# Fitting a minibinder to a NIPSNAP domain-containing protein

The surface covered by this binder is a mostly helical patch on a NIPSNAP domain-containing protein from Bacteroidota. It combines nonpolar proline, valine, leucine and methionine side chains with polar and charged neighbors. The 86-residue minibinder lays its first two helices across it.

Target sequence: MYLFVELWKPKQAWLDLSTAERAAYFEPLGPVIGGLVEQGLEIIGWSINDAVTDMRGDYTYIGAYRMPNLEFAETFEKMVRSVGWYDYFEQINARGPLMAPPDVLGHSIGL

Starting binder: SVLSEEEIEEIIEELVEELEEIVEDLIEIKEVEGVEFVRKVASITIKHFKIKARRKLKKASDEELVDEVVEELVEEFEEVLEKFLS

Backbone model:
Amino acid sequence: MYLFVELWKPKQAWLDLSTAERAAYFEPLGPVIGGLVEQGLEIIGWSINDAVTDMRGDYTYIGAYRMPNLEFAETFEKMVRSVGWYDYFEQINARGPLMAPPDVLGHSIGL
Amino acid sequence: SVLSEEEIEEIIEELVEELEEIVEDLIEIKEVEGVEFVRKVASITIKHFKIKARRKLKKASDEELVDEVVEELVEEFEEVLEKFLS
């Protein structure tokens, strides 16, 4: 089981689109997301990043997922690239195997 | 403003290279997620590529030439995909 977090914000190319063009881009992504959920994607949640929070990352949107394994996560990344997402959005990803909190802290202690 | 023929050729070469990378990614997605899933992804990819290609080329020439070049690129893309997805 993998944890996957993506943070994104619009590029100028997205801002230059009309509202209708933006909606038309997102419309077919619904079925793609539905197909991923059928194959084991769990959407933990999506959110709009608060404008004020301590140590704020400079990204507008948050998506968090549980994924079955590394291969699924890598395929997800390829799909996102293939649909032209990075032409419209600047994004960072963070992912890794789900671990118990003591194992993560132990890793940090052992540096 | 109108781009030179050399600038148009450079844009076309970049678009072709992008198509090749996209095809490789779609083949890998098919191997993991299957044909029905990748067809949904590919339809979005093709639509987005047409929009990008038109925008890059419309500074280059009149709309008739742009439409012709984009149509040729898309037809080749679809032909390659159908061979892999069939």

All structures and binding effects here are computed, not measured. Each candidate is compared with the parent sequence, the best design up to that point.

## 1. p.Asp25Glu/p.Arg55Val

The predicted outcome of p.Asp25Glu/p.Arg55Val is a large loss in target engagement. In the parent sequence, Asp25 on helix 1 rests against target Lys78, while Arg55 on helix 2 grazes target Leu17. One edit lengthens an acid and the other removes a positive charge, but the candidate has no reliable pose, and neither can be singled out.

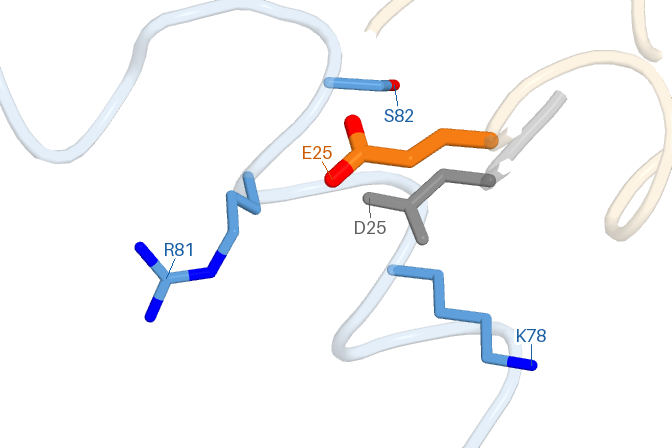
The p.Asp25Glu site, with the old side chain gray, the new one orange, and target Lys78, Arg81 and Ser82 blue. Only one of the repeated predictions is pictured each time, with dashes for its possible hydrogen bonds; the text counts only contacts that most of the models share.

## 2. p.Ile44Arg

Once p.Ile44Arg is introduced, predicted binding becomes much weaker. The binder's Ile44, on helix 2, nestles among target Pro28, Leu29 and Val83. With arginine, no convincing complex emerges, probably because these nonpolar neighbors cannot compensate for taking a charge out of water.

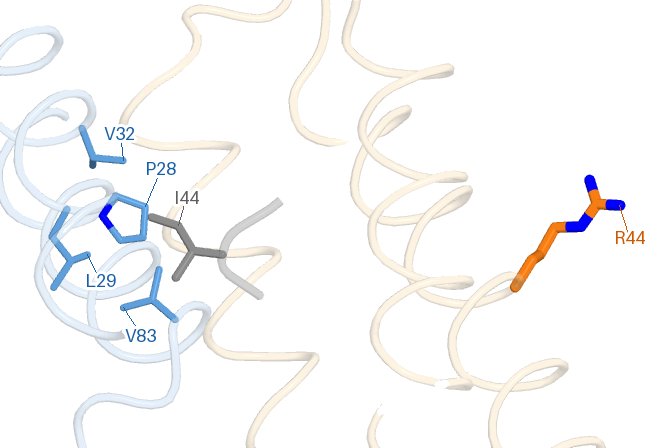
The p.Ile44Arg edit overlaid on the parent pose, beside target Pro28, Leu29, Val32 and Val83.

## 3. p.Glu28Asp/p.Phe37Tyr

The pair p.Glu28Asp/p.Phe37Tyr is likely a major setback. Binder Glu28 forms a salt bridge with target Lys78, and binder Phe37 covers target Val32, Gly35 and Leu36. The edited binder cannot be placed with confidence. A shorter acid may not reach, or tyrosine's hydroxyl may sit poorly on a nonpolar surface.

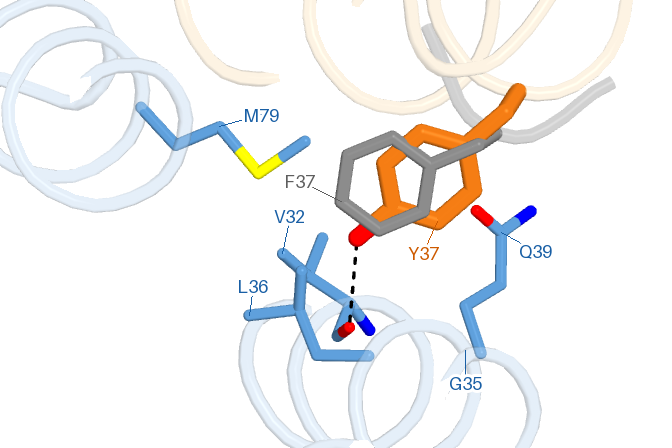
The p.Phe37Tyr site with target Val32, Gly35, Leu36, Gln39 and Met79.

## 4. p.Glu33Met

For p.Glu33Met, the computed result is a large improvement in engagement. Glu33, on binder helix 1, hydrogen-bonds to target Gln39 through both side chain and backbone. Methionine keeps the backbone bond and the packing, and also reaches target Phe72 and Thr75. The added nonpolar contact seems to outweigh the lost bond. This candidate becomes the parent sequence.

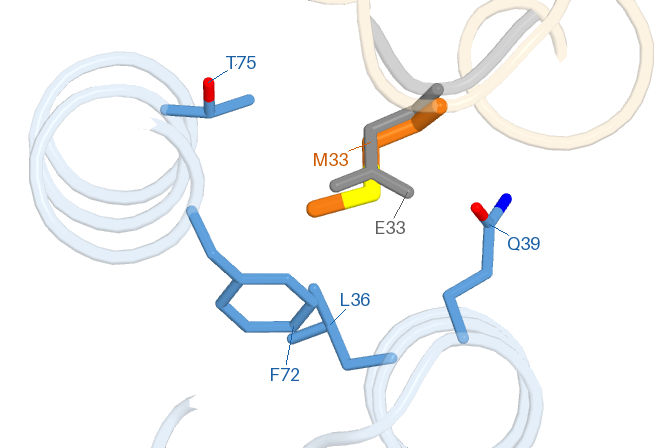
The p.Glu33Met site among target Leu36, Gln39, Phe72 and Thr75.

## 5. p.Val32Tyr/p.Met33His/p.Val41Lys/p.Lys52Asn

With p.Val32Tyr/p.Met33His/p.Val41Lys/p.Lys52Asn, the design is expected to bind far more weakly. Besides Met33, this replaces binder Val32, which touches target Glu71 and Thr75, and binder Lys52, which pairs with target Asp87. It also puts a charge where binder Val41 meets target Val32 and Met79. Any of these could explain why no dependable pose remains.

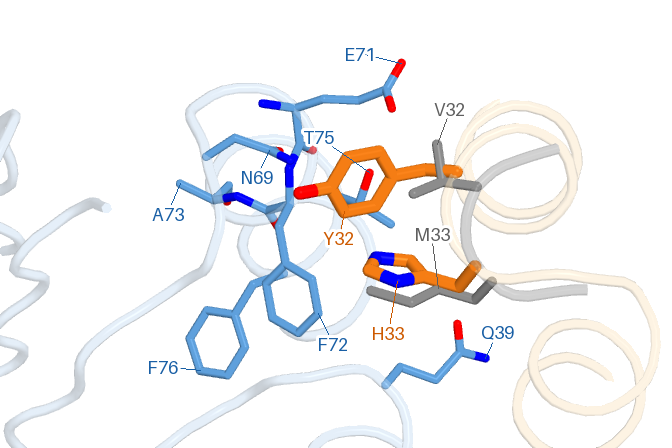
The p.Val32Tyr/p.Met33His edits overlaid on the parent pose, near target Gln39, Glu71, Phe72 and Thr75.

## 6. p.Leu26Tyr/p.Glu28His/p.His48Leu/p.Lys52Arg

The set p.Leu26Tyr/p.Glu28His/p.His48Leu/p.Lys52Arg is predicted to be a severe setback. Binder position 28 loses its salt bridge to target Lys78. Binder position 48 abandons target Gly84, Tyr88 and a hydrogen bond with Asp87, turning to target Tyr25 and Val83.

The binder's Arg52 covers the vacated patch and its Tyr26 leans on target Ser82, but the pose shifts, and helix 2 loses contacts with target Leu29, Pro31 and Val32. The new contacts apparently do not repay the losses.

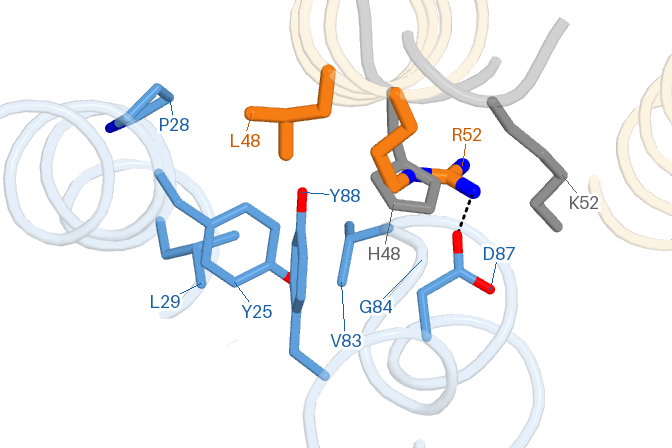
The p.His48Leu/p.Lys52Arg sites with target Tyr25, Val83, Gly84, Asp87 and Tyr88.

## 7. p.Arg55His

The modelled effect of p.Arg55His on engagement is a loss. Arg55 has no persistent target contact in the current parent sequence, and histidine only brushes target Leu17. The contacts do not explain this result.

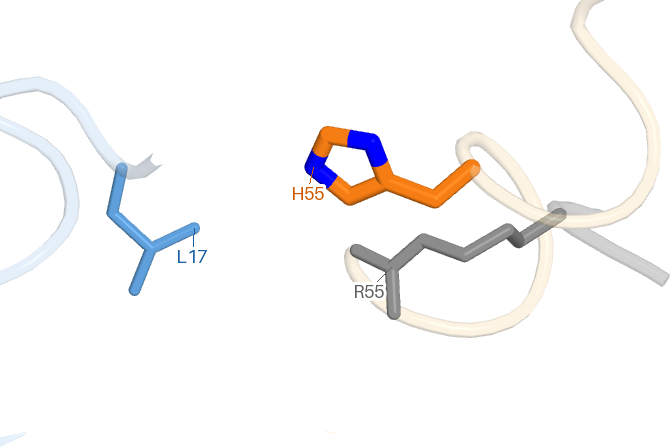
The p.Arg55His site beside target Leu17.

## 8. p.Phe37Gln/p.Lys40Tyr

After p.Phe37Gln/p.Lys40Tyr, computed binding is much weaker. The binder's Gln37 and Tyr40 hydrogen-bond to the target backbone at Val32 and Pro28, respectively. However, phenylalanine's cover over target Val32, Gly35 and Leu36 is gone, and binder Val41 loses target Met79. New hydrogen bonds may be poor compensation, since polar groups must give up water to form them.

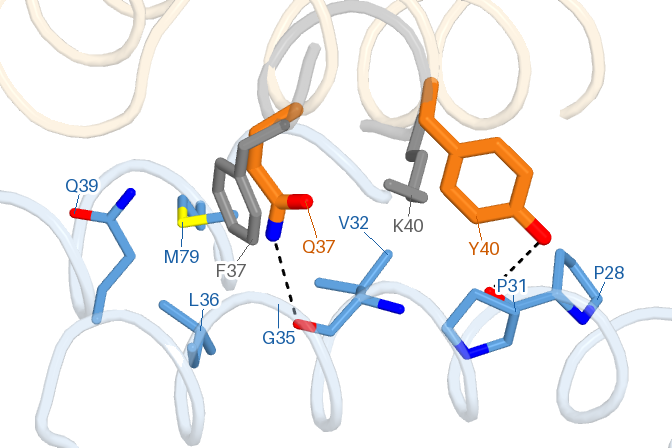
The p.Phe37Gln/p.Lys40Tyr sites with target Pro28, Pro31, Val32, Leu36 and Met79.

## 9. p.Ile29Val/p.Val41Phe

The combination p.Ile29Val/p.Val41Phe is likely a setback. The smaller binder Val29 keeps target Thr75 and Met79 but loses Lys78, while the larger binder Phe41 adds target Val83. Meanwhile, binder Met33 loses target Phe72, Thr75 and the backbone bond to Gln39. Redistributing bulk appears to unseat a valuable neighbor.

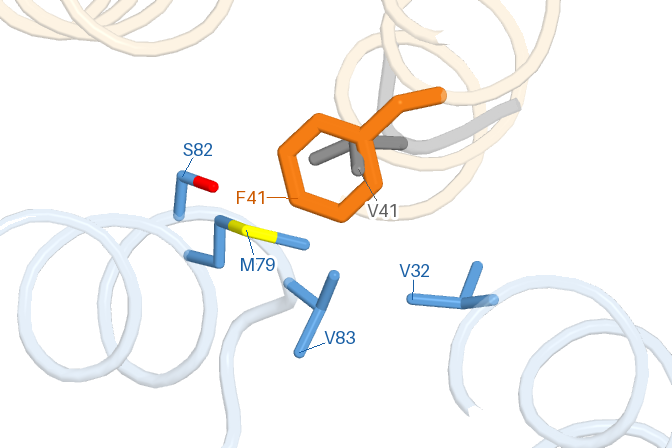
The p.Val41Phe site with target Val32, Met79, Ser82 and Val83.

## 10. p.Thr45Ala/p.Ile51Val

The predicted result of p.Thr45Ala/p.Ile51Val is improved engagement. Binder Thr45 hydrogen-bonds to the backbone of target Ser82, whereas alanine only skims Ser82 and Val83. Binder Val51 makes a faint new contact with target Tyr88. Smaller side chains may let helix 2 settle, since its His48 now presses on target Val83 and its Lys52 on target Asp87. Neither edit is tested alone, and both enter the parent sequence.

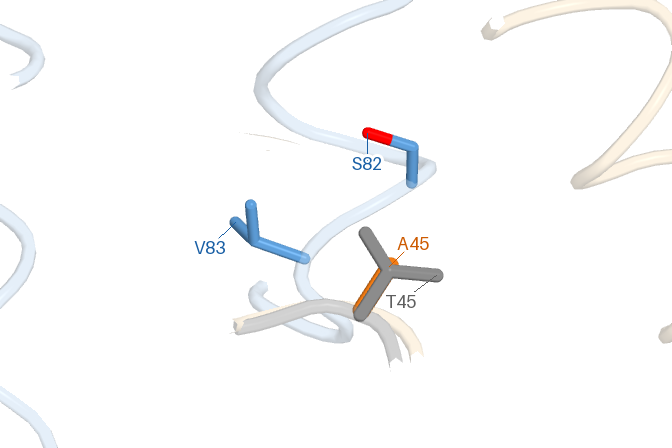
The p.Thr45Ala site facing target Ser82 and Val83.

## 11. p.Ile44Ala

With p.Ile44Ala in place, modelled binding is neither clearly tighter nor weaker. Alanine retains target Pro28 and Val83 but loses Leu29. Binder Lys47 may compensate by gaining a salt bridge to target Glu27 and a hydrogen bond to the backbone of target Ala24. The parent sequence stands.

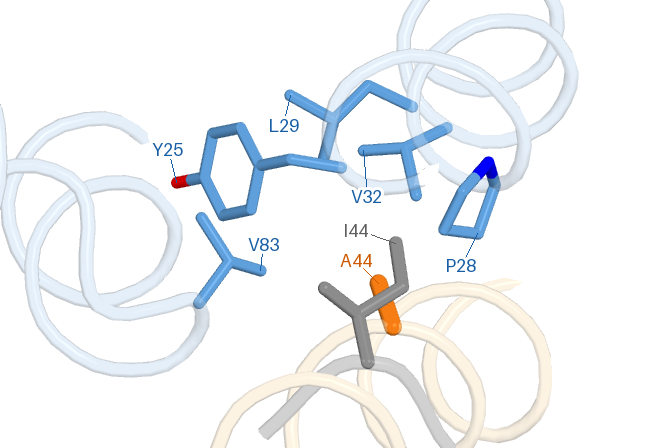
The p.Ile44Ala site with target Tyr25, Pro28, Leu29, Val32 and Val83.

## 12. p.Ile44Phe

The edit p.Ile44Phe is likely a wash. The ring keeps isoleucine's partners and adds target Tyr25, and binder Lys47 again reaches target Ala24 and Glu27. Alongside the alanine and arginine results, this suggests that nonpolar character matters more here than size. The parent sequence keeps isoleucine.

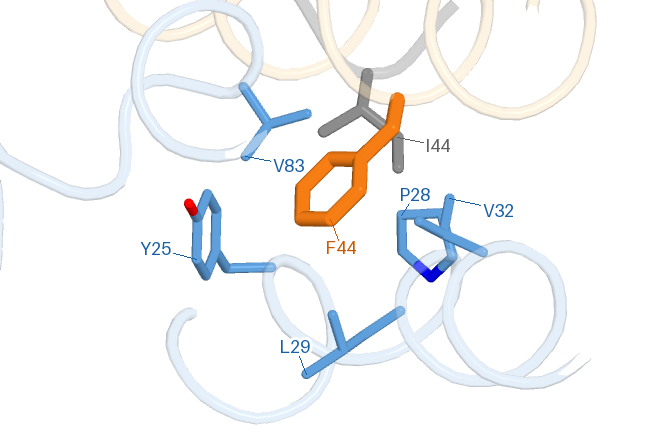
The p.Ile44Phe site with target Tyr25, Pro28, Leu29, Val32 and Val83.

## 13. p.Asp25Leu/p.Ile44Phe/p.Arg55His/p.Glu68Lys

The computed outcome of p.Asp25Leu/p.Ile44Phe/p.Arg55His/p.Glu68Lys is an improvement in engagement. Where binder Asp25 touches only target Lys78, leucine also lies against Arg81 and Ser82, plausibly using the hydrocarbon stems of the two basic residues. Binder Phe44 again adds target Tyr25, while the binder's His55 and Lys68, the latter on helix 3, make no lasting contact.

Leucine is a tempting explanation, since the edits at 44 and 55 bring no benefit alone, but its effect is not isolated. All four pass into the parent sequence.

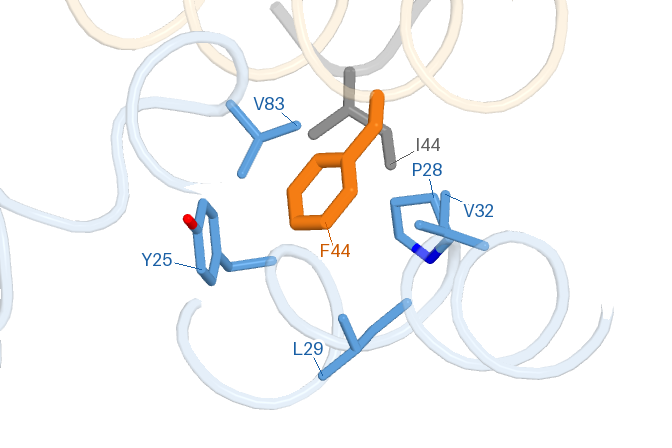
This candidate's p.Ile44Phe edit, amid target Tyr25, Pro28, Leu29, Val32 and Val83.

## 14. p.Leu25Arg/p.Met33Phe/p.Phe44Gln/p.His48Glu

Once p.Leu25Arg/p.Met33Phe/p.Phe44Gln/p.His48Glu is introduced, expected binding falls sharply. No trustworthy pose is found, and each edit is suspect. Arginine lands near the target's positive Lys78 and Arg81, and glutamate near its negative Asp87. A rigid ring replaces the flexible methionine beside target Phe72, and polar glutamine faces target Leu29 and Val83.

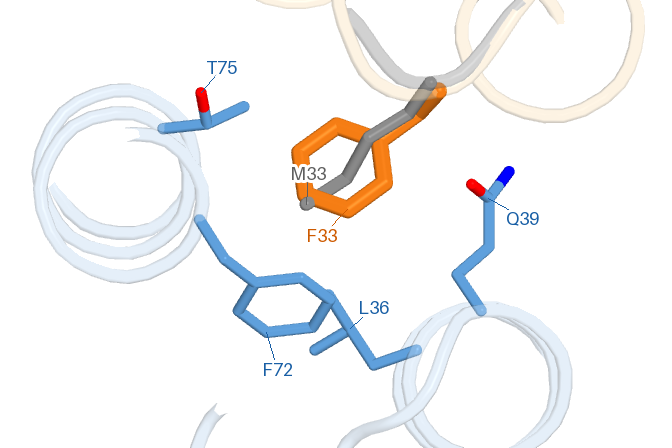
The p.Met33Phe edit overlaid on the parent pose, with target Leu36, Gln39, Phe72 and Thr75.

## 15. p.Ser86Asn

The edit p.Ser86Asn is predicted to make little difference. Neither side chain engages the target from the binder's C-terminal position, and the edit is not kept.

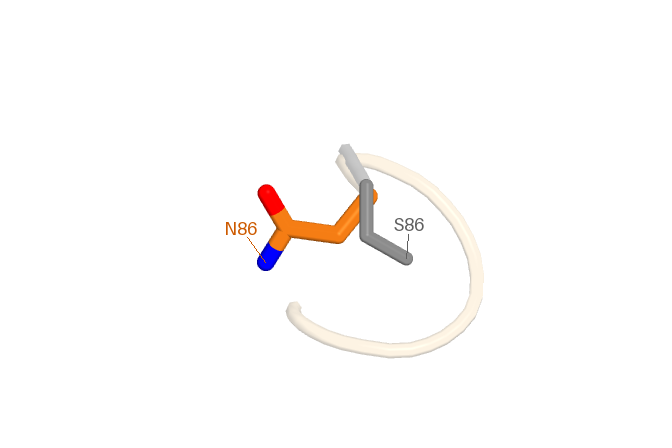
The p.Ser86Asn site, with no target residue near enough to draw.

## 16. p.Ala45Gln

For p.Ala45Gln, the modelled outcome is a large loss of engagement. Like alanine, glutamine only grazes target Ser82 and Val83, now with Gly84 too, and binder Lys47 loses its bond to the backbone of target Ala24. The longer side chain may disturb how helix 2 sits, though these modest changes hardly explain so large a drop.

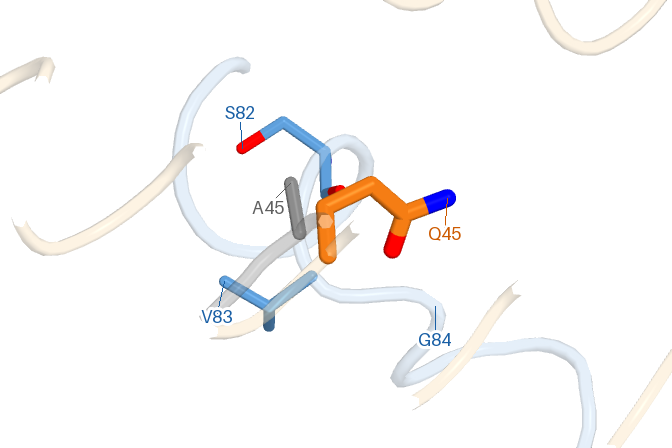
The p.Ala45Gln site with target Ser82, Val83 and Gly84.

## The resulting design

Candidate 13 is the best overall, carrying p.Asp25Leu/p.Glu33Met/p.Ile44Phe/p.Thr45Ala/p.Ile51Val/p.Arg55His/p.Glu68Lys. It is predicted to be far better than the starting binder, with a confidently modelled interface.

Final binder: SVLSEEEIEEIIEELVEELEEIVELLIEIKEVMGVEFVRKVASFAIKHFKVKARHKLKKASDEELVDKVVEELVEEFEEVLEKFLS

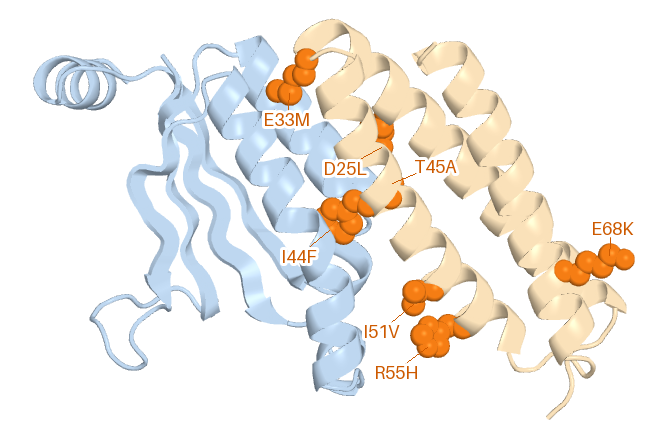
The whole final complex, with the target pale blue, the binder pale orange, and side chains that differ from the start as orange spheres.

## What this target wants from a binder

The predictions favor a nonpolar face spanning two helices. On binder helix 1, methionine at 33 has the clearest support, reaching target Phe72 and Thr75 alongside packing by the binder's Leu25, Ile29 and Val32. On helix 2, they favor Phe37 and Val41, a nonpolar residue at 44, where alanine, isoleucine and phenylalanine fare alike, and a small one at 45. Around this face, the binder's Glu28 pairs with target Lys78, its Lys47 with target Glu27, and its His48 and Lys52 with target Asp87.

Single edits argue against arginine at binder position 44 and glutamine at 45. Less directly, combined edits warn against polar groups at 37, bulk or charge at 41, rings at 33, and breaking the polar links to target Lys78 and Asp87.